The target is pyridoxamine 5'-phosphate oxidase from Agrococcus, and the binder is a 117-residue nanobody. The site combines a largely hydrophobic helical face with neighbouring strands and loops and a lysine. All structures and outcomes here are computed rather than measured, so effects on binding are at best reasonable guesses.

Target sequence: MALDETARQHLLAQPLTPILAIERPGHPPIAVPVWHQYSPGGDAWILVGDDSEKARLLREAGSATLVVQEVQPRTHYASAACEVVEEHPATDAERRELAERYLPGAAVEQYLEVAAEFGPEVVFLLRPVAWRAADLTMS

Starting nanobody: EVQLVESGGGLVQPGGSLRLSCVGSGRIFIFLTVGWYRQAPGQEPEFLARITSGGGTNYADSVKGRFTISRDLAKSTVYLQMDYLKPEDTAVYYCNANNEVHDYDAWGQGTQVTVSS

Predicted structure:
């Protein structure tokens, strides 16, 4: 059963480590996990390495798909096809925001002390333009 | 950049045990997922086991029950305990440290394990 607008936006807003899918001309797309944030009704943003294949492909394609899935207590997913609308160097505040979403609270400050050792990172702002979302539990 | 050093390899008789160590330099090591792989001559690399920064473990079916991965965060070290070793376990064993979300990937230079009757 398809999810309504509120339900799919709510699901994408959860810290469910989405799969980011990006086209590769002449090849199967990449589909890999990322940390993200999403404001229902608005845009998503992701943090990736500046020198990464993800960043290169995002710059080339100008688009990507974010997919989240939850299997308990219900099996449902949301897939948001997005346009890239902005790119900027990641700030310490953005790193903190994602660390707080995805790491246990005790680990956040330790992580932030060393986060620069991962290398330079960038944020891509992703605007959803099309959705596929369903509750598969009742099929 | 994280440097990984494997140790603990060597020659062992069938049925014996070895413990491999992977020591990671750099403070981000404790936030990386660490895995063990092996490659025999003429073969593709084979995944064996991985341990996440949170302690979650995963094993290849071929080694489940015989190999145990563990982690000492204070020593920046990941261990692979290998029990009931067989001649087909003969390979170079590699440590990998990665974080897919942060696009990080580092490999050690490997340690030889030889199981010989």
């Amino acid at each position: 059963m398809a999810l309504d607008e509120t339900a799919r936006q709510h699901l994408l807003a959860q810290p469910l480590t989405p799969i980011l899918a990006i086209e590769r001309p002449g090849h199967p797309p990449i589909a890999v996990p990322v940390w993200h944030q999403y404001s229902p009704g608005g845009d998503a943003w992701i943090l990736v390495g500046d020198d990464s294949e993800k960043a290169r492909l995002l710059r080339e394609a100008g688009s990507a798909t974010l997919v989240v899935q939850e299997v308990q207590p219900r099996t449902h997913y949301a897939s948001a096809a997005c346009e890239v609308v902005e790119e900027h160097p990641a700030t310490d505040a953005e790193r903190r925001e994602l660390a707080e979403r995805y790491l246990p609270g005790a680990a956040v400050e330790q992580y932030l002390e060393v986060a620069a050792e991962f290398g330079p990172e960038v944020v891509f702002l992703l605007r959803p333009v099309a959705w596929r979302a369903a509750d598969l539990t009742m099929s | 950049e994280v440097q990984l050093v494997e140790s603990g390899g060597g020659l062992v008789q069938p049925g014996g045990s070895l413990r491999l160590s992977c020591v990671g330099s750099g403070r981000i090591f404790i936030f990386l997922t660490v895995g063990w792989y092996r490659q025999a001559p003429g073969q593709e690399p084979e995944f064996l086991a991985r341990i996440t920064s949170g302690g979650g473990t995963n094993y290849a079916d071929s080694v489940k029950g015989r190999f145990t991965i563990s982690r000492d965060l204070a020593k920046s070290t990941v261990y692979l305990q290998m029990d009931y070793l067989k001649p087909e376990d003969t390979a170079v064993y590699y440590c990998n440290a990665n974080n897919e979300v942060h696009d990080y990937d580092a490999w050690g230079q490997g340690t030889q394990v030889t199981v010989s009757s």

Numbering runs sequentially along each chain, with no antibody scheme, and residues are the binder's unless marked as the target's. Initially, CDR1 lies against target Q110, Y111, V114, E117 and F118, while CDR3 reaches from that helix to target P33, W35 and K54. The baseline is the best design so far.

## Step 1: Position 101

V101→I likely makes the nanobody a tighter binder than the starting design. Isoleucine keeps valine's contacts with target P33, V34 and W35, although a backbone hydrogen bond to target K54 disappears. Its extra carbon may fill this nonpolar patch better. The replacement is kept.

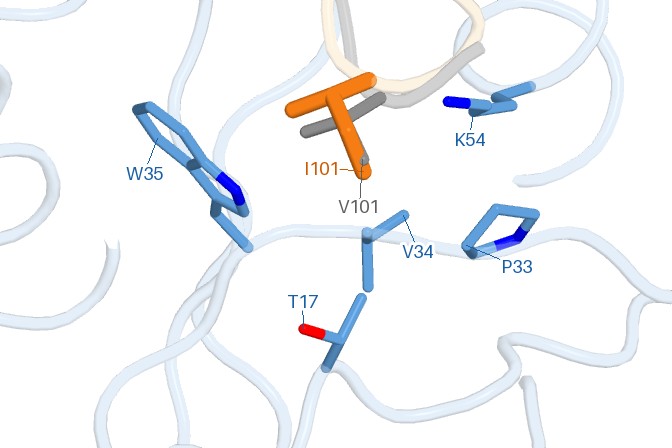
V101→I beside target P33, V34, W35 and K54, with the old side chain gray, the new one orange and target residues blue. These views use one predicted model apiece and draw its polar contacts as dashes; the discussion ignores those that don't recur across predictions.

## Step 2: Positions 30, 102 and 105

The I30→A + H102→F + D105→S variant is predicted to bind less strongly than the baseline, and is dropped. A30 gives up target Q110. F102 stays among target W35, Y111 and F118 without histidine's hydrogen bonds to target Y111 and E121, and position 105 makes no lasting contact either way. R27 also switches its salt bridge from target E117 to E113. No single replacement can be blamed.

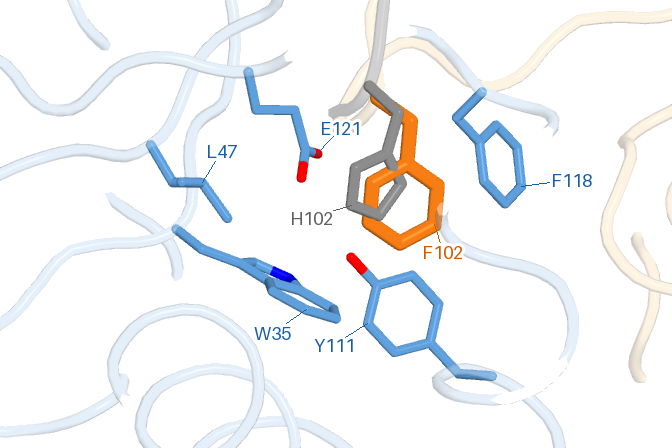
H102→F among target W35, Y111, F118 and E121.

## Step 3: Position 99

The computed outcome of N99→G is a large loss of engagement, so the baseline stands. N99 rests against target F118, whereas the glycine variant cannot be placed reliably. Glycine may leave CDR3 too flexible to hold its shape.

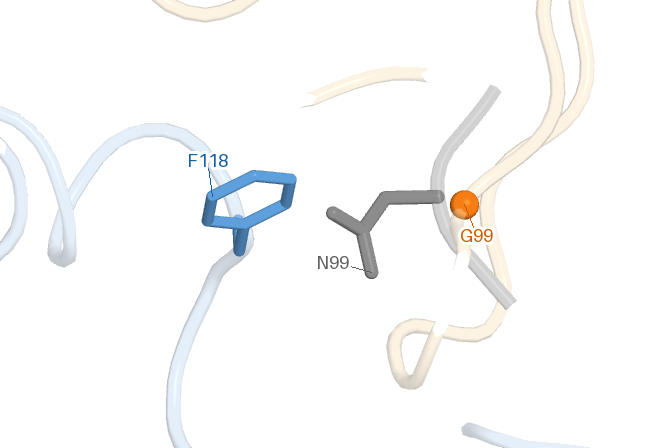
N99→G beside target F118.

## Step 4: Positions 27, 102 and 106

R27→H + H102→F + A106→R yields a binder expected to grip far more firmly, and it becomes the baseline. H27 lies against target Q110, giving up arginine's bonds to target E117. F102 sits among target W35, Y111 and F118, aromatic surroundings that plausibly suit a nonpolar ring, while R106 finds no steady partner. Elsewhere, F31 gains target L103 and E100 forms a salt bridge with target K54, though I28, I30 and N99 lose some packing. H102→F also appears in step 2, so its companions evidently matter.

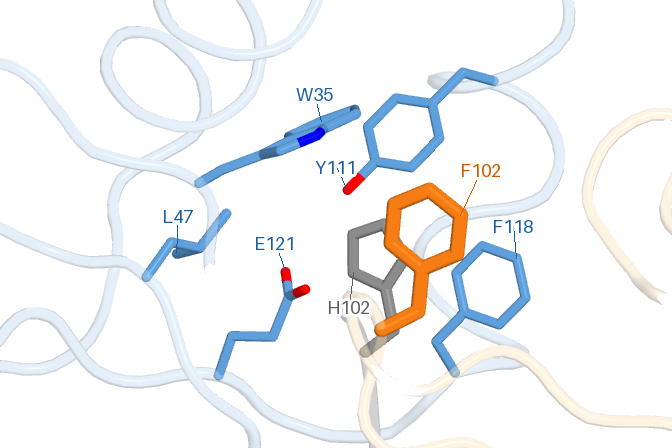
H102→F with target W35, L47, Y111 and F118.

## Step 5: Positions 30 and 58

With I30→A + N58→D, the nanobody is predicted to bind more strongly, and both replacements carry forward. I30 only grazes target Q110, and neither new residue touches the target consistently. I28 regains target V114, perhaps because CDR1 settles differently, but the contacts explain little more.

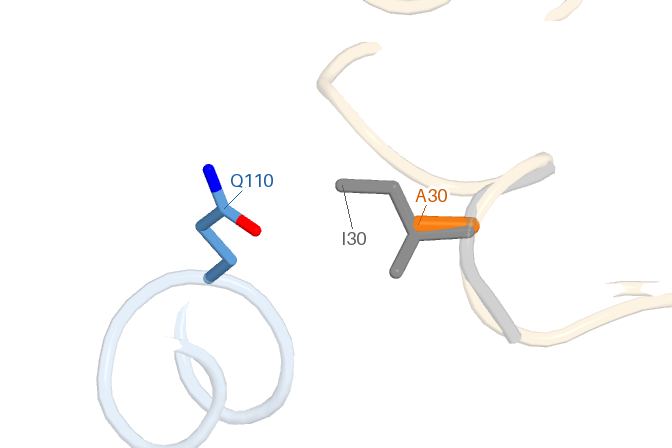
I30→A near target Q110.

## Step 6: Positions 28 and 102

I28→L + F102→L likely makes a much looser binder, and is set aside. L28 loses target E117, and L102 loses target F118. L32 also leaves target F118, and E100 loses its salt bridge. Both new residues are hydrophobic, which suggests that shape matters too.

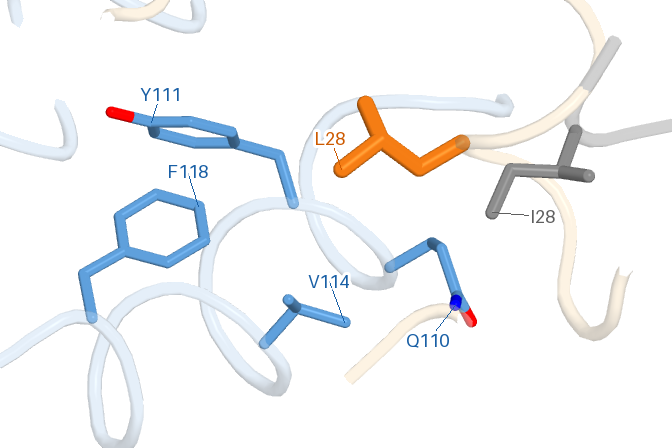
I28→L near target V114 and F118, with the old binder laid onto the new pose.

## Step 7: Positions 28 and 31

The I28→E + F31→Y variant is modelled as binding far less strongly, leaving the baseline unchanged. It has no dependable pose. Glutamate would bring negative charge beside target E117, and tyrosine would add a hydroxyl where F31 meets target L103, A107 and V114. Either could be costly.

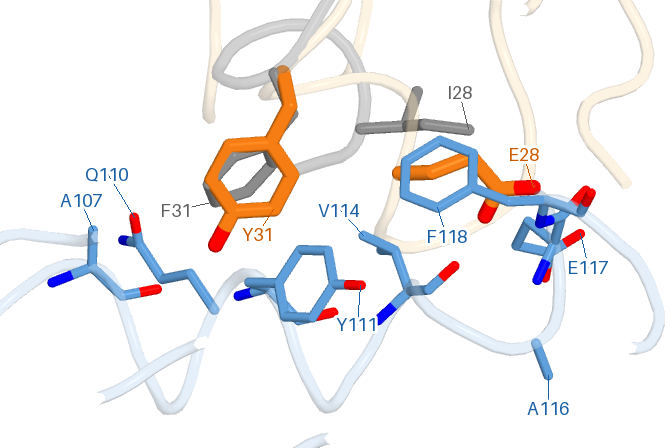
I28→E + F31→Y near target Y111, V114 and E117, with the variant laid onto the earlier pose.

## Step 8: Positions 26, 103 and 104

For G26→I + D103→G + Y104→W, the predicted outcome is a large loss, and none is kept. No clear binding geometry emerges. In the baseline, D103 pairs with target K54 and hydrogen-bonds to the backbone of target G49. Glycine removes that carboxylate, while the two bulkier residues may crowd target V114 and F118.

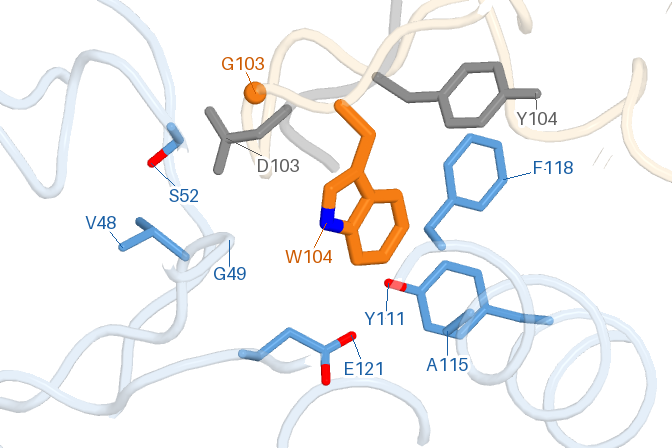
D103→G + Y104→W with target G49, S52 and F118.

## Step 9: Positions 31, 102 and 103

F31→D + F102→L + D103→A yields a much weaker computed grip, and is discarded. The pose is uncertain, but the variant plausibly suffers from losing both the rings that flank target Y111 and a charge that meets target K54.

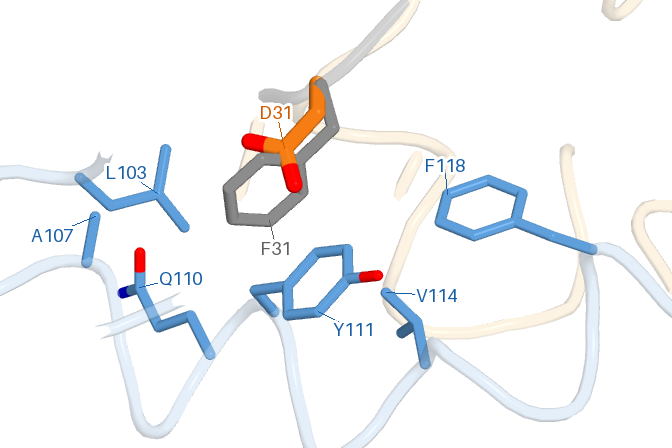
F31→D near target L103, Y111 and V114, with the variant laid onto the earlier pose.

## Step 10: Positions 32 and 103

With L32→Y + D103→N, binding is expected to be far weaker, so the baseline holds. The variant finds no convincing placement. Asparagine keeps aspartate's size but cannot form a salt bridge with target K54, and tyrosine may be too large where L32 touches target F118.

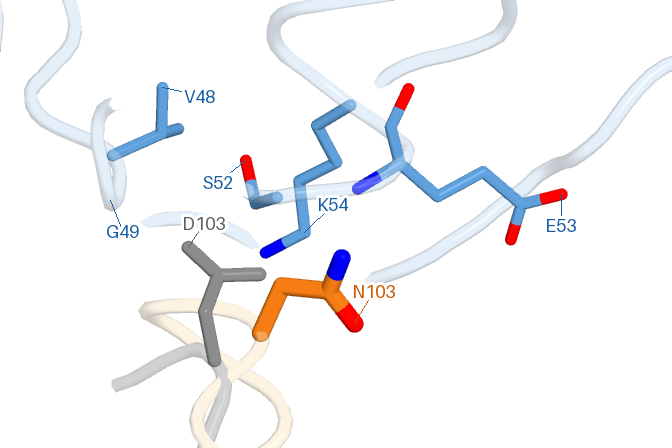
D103→N beside target G49, S52 and K54.

## Step 11: Position 27

H27→R likely makes the binder much looser, so histidine stays. Arginine trades contact with target Q110 for a salt bridge to target E113. Meanwhile V2 leaves target E117, L32 leaves target F118, and E100 loses its salt bridge to target K54. This lone reversion shows that H27 matters in this background, possibly because the longer arginine shifts how the nanobody sits.

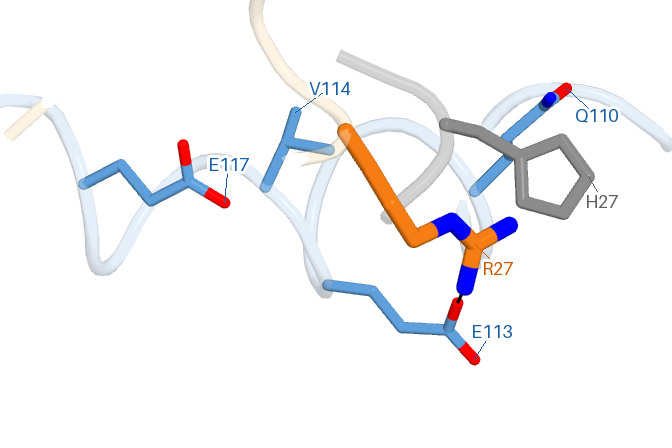
H27→R with target Q110, E113 and E117.

## Step 12: Positions 27, 31 and 32

The H27→R + F31→L + L32→S variant is predicted to bind far less strongly, and is dropped. Its position on the target is unresolved. Besides restoring arginine, it shrinks two hydrophobic side chains that cover the target helix, which may compound the damage.

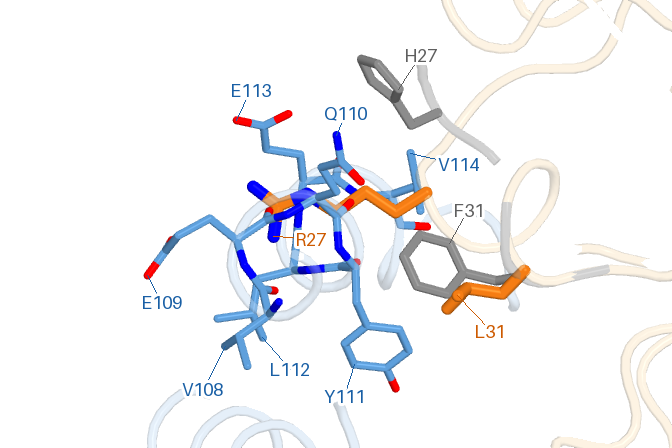
H27→R + F31→L near target Q110, Y111 and E113, with the variant laid onto the earlier pose.

## Step 13: Positions 100 and 103

The modelled result of E100→D + D103→Y is a large loss of engagement, and neither is retained. There is no trustworthy pose, but both partners of target K54 change: the shorter D100 may not reach it, and Y103 replaces charge with bulk.

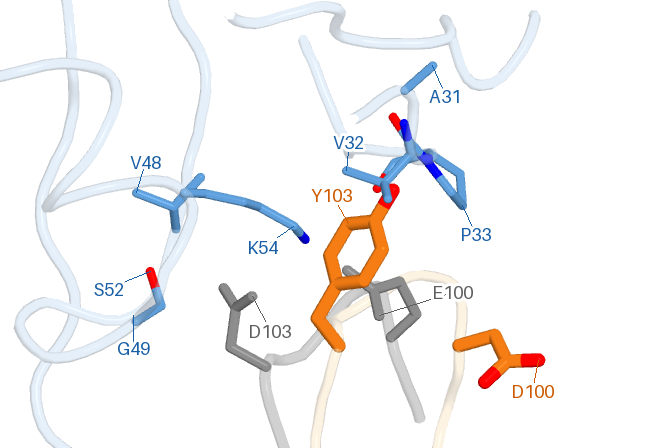
E100→D + D103→Y near target P33, G49 and K54, with the variant laid onto the earlier pose.

## Step 14: Position 102

F102→Y yields a binder expected to grip less firmly, so phenylalanine remains. Both rings touch target W35, Y111 and F118, so the contacts do not explain the difference. Burying a hydroxyl without a good partner may be the cost.

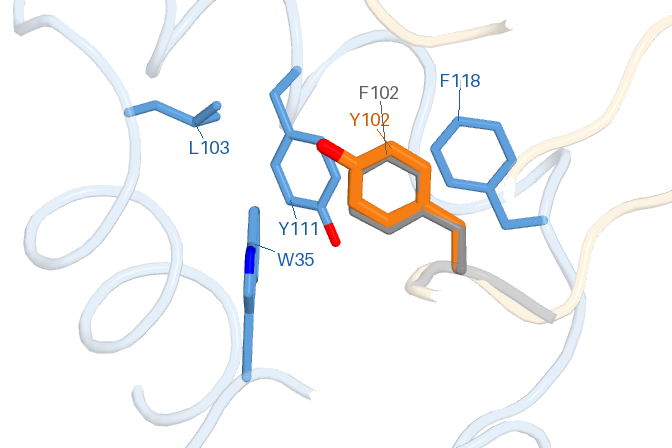
F102→Y among target W35, L103, Y111 and F118.

## Step 15: Positions 100, 102 and 103

With E100→S + F102→Y + D103→G, predicted binding is far weaker, and the baseline is unchanged. The variant cannot be positioned with confidence. It repeats the tyrosine of step 14 and removes both acids around target K54, which probably deepens the loss.

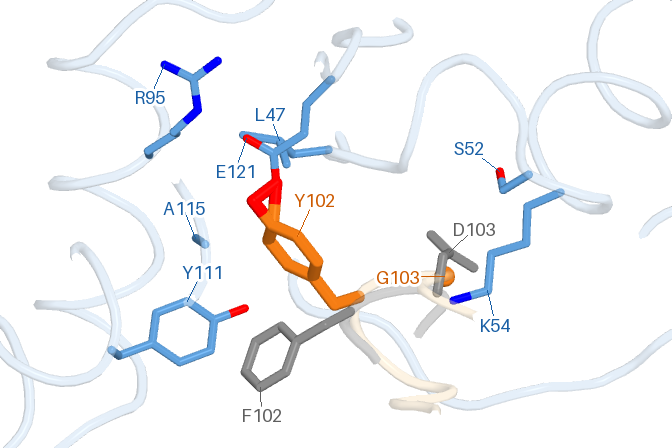
F102→Y + D103→G with target S52, K54 and Y111.

## Step 16: Positions 26, 28 and 101

G26→D + I28→F + I101→F likely makes a much looser binder, and is not adopted. D26 brings a like charge close to target E117, F28 loses that residue, and F31 slips off target A107 and Q110. F101 keeps target P33 and W35 while adding target V34 and a backbone hydrogen bond to target K54. The trouble may therefore lie in CDR1, though no replacement is isolated.

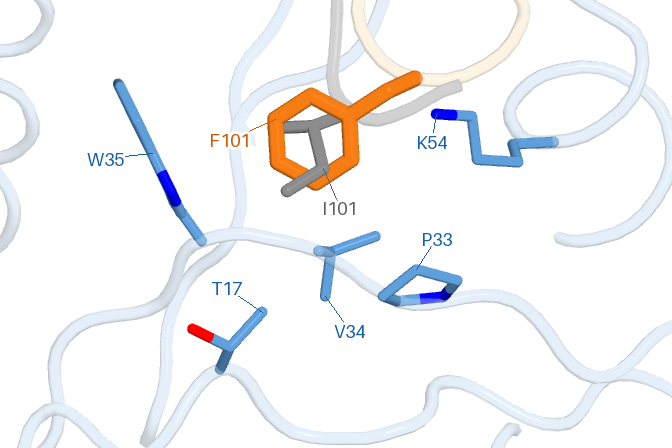
I101→F beside target P33, V34, W35 and K54.

## Step 17: Positions 100 and 103

The E100→R + D103→E variant is computed to bind far less strongly, and is dropped. No reliable pose results. Arginine could repel target K54, and glutamate, though still acidic, may be too long to fit against target G49 and S52.

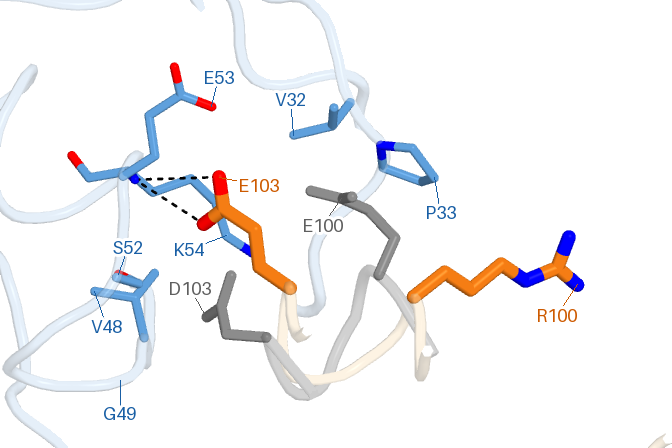
E100→R + D103→E with target P33, G49, S52 and K54.

## The resulting design and what the target wants

The best design is that of step 5, carrying R27→H + I30→A + N58→D + V101→I + H102→F + A106→R. It is predicted to bind far better than the start, with a confidently modelled interface.

Final nanobody: EVQLVESGGGLVQPGGSLRLSCVGSGHIFAFLTVGWYRQAPGQEPEFLARITSGGGTDYADSVKGRFTISRDLAKSTVYLQMDYLKPEDTAVYYCNANNEIFDYDRWGQGTQVTVSS

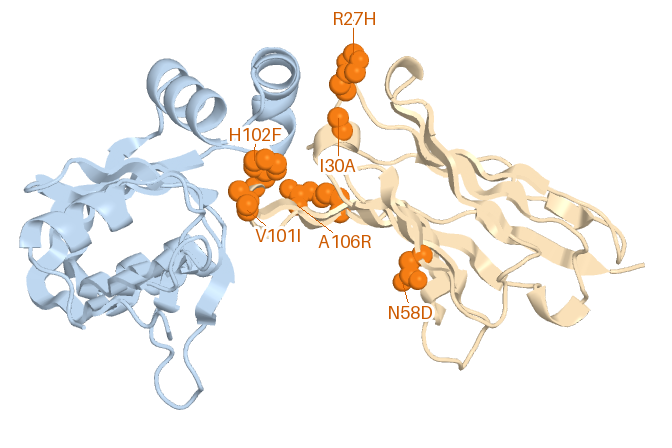
The whole final complex, with the target pale blue, the binder pale orange and the side chains that differ from the start as orange spheres.

Along the target helix, the predictions favor hydrophobic CDR1 side chains, namely branched I28, aromatic F31 and L32, with histidine rather than arginine at 27. Alanine suffices at 30, and framework V2 and S25 add contacts with target E117. In CDR3, they favor isoleucine over valine at 101, against target P33 and W35, and phenylalanine over tyrosine at 102, among the target's aromatic rings, with Y104 also covering target F118. Around target K54 they favor two acids, E100 and D103. Every variant that replaces D103 fares far worse, although each also carries other changes.

The predictions argue against glycine at 99 and, less directly, against negative charge at 26, 28 or 31 and smaller side chains at 31 or 102. A new salt bridge, as step 11 suggests, is worth little if it comes at the expense of contacts elsewhere.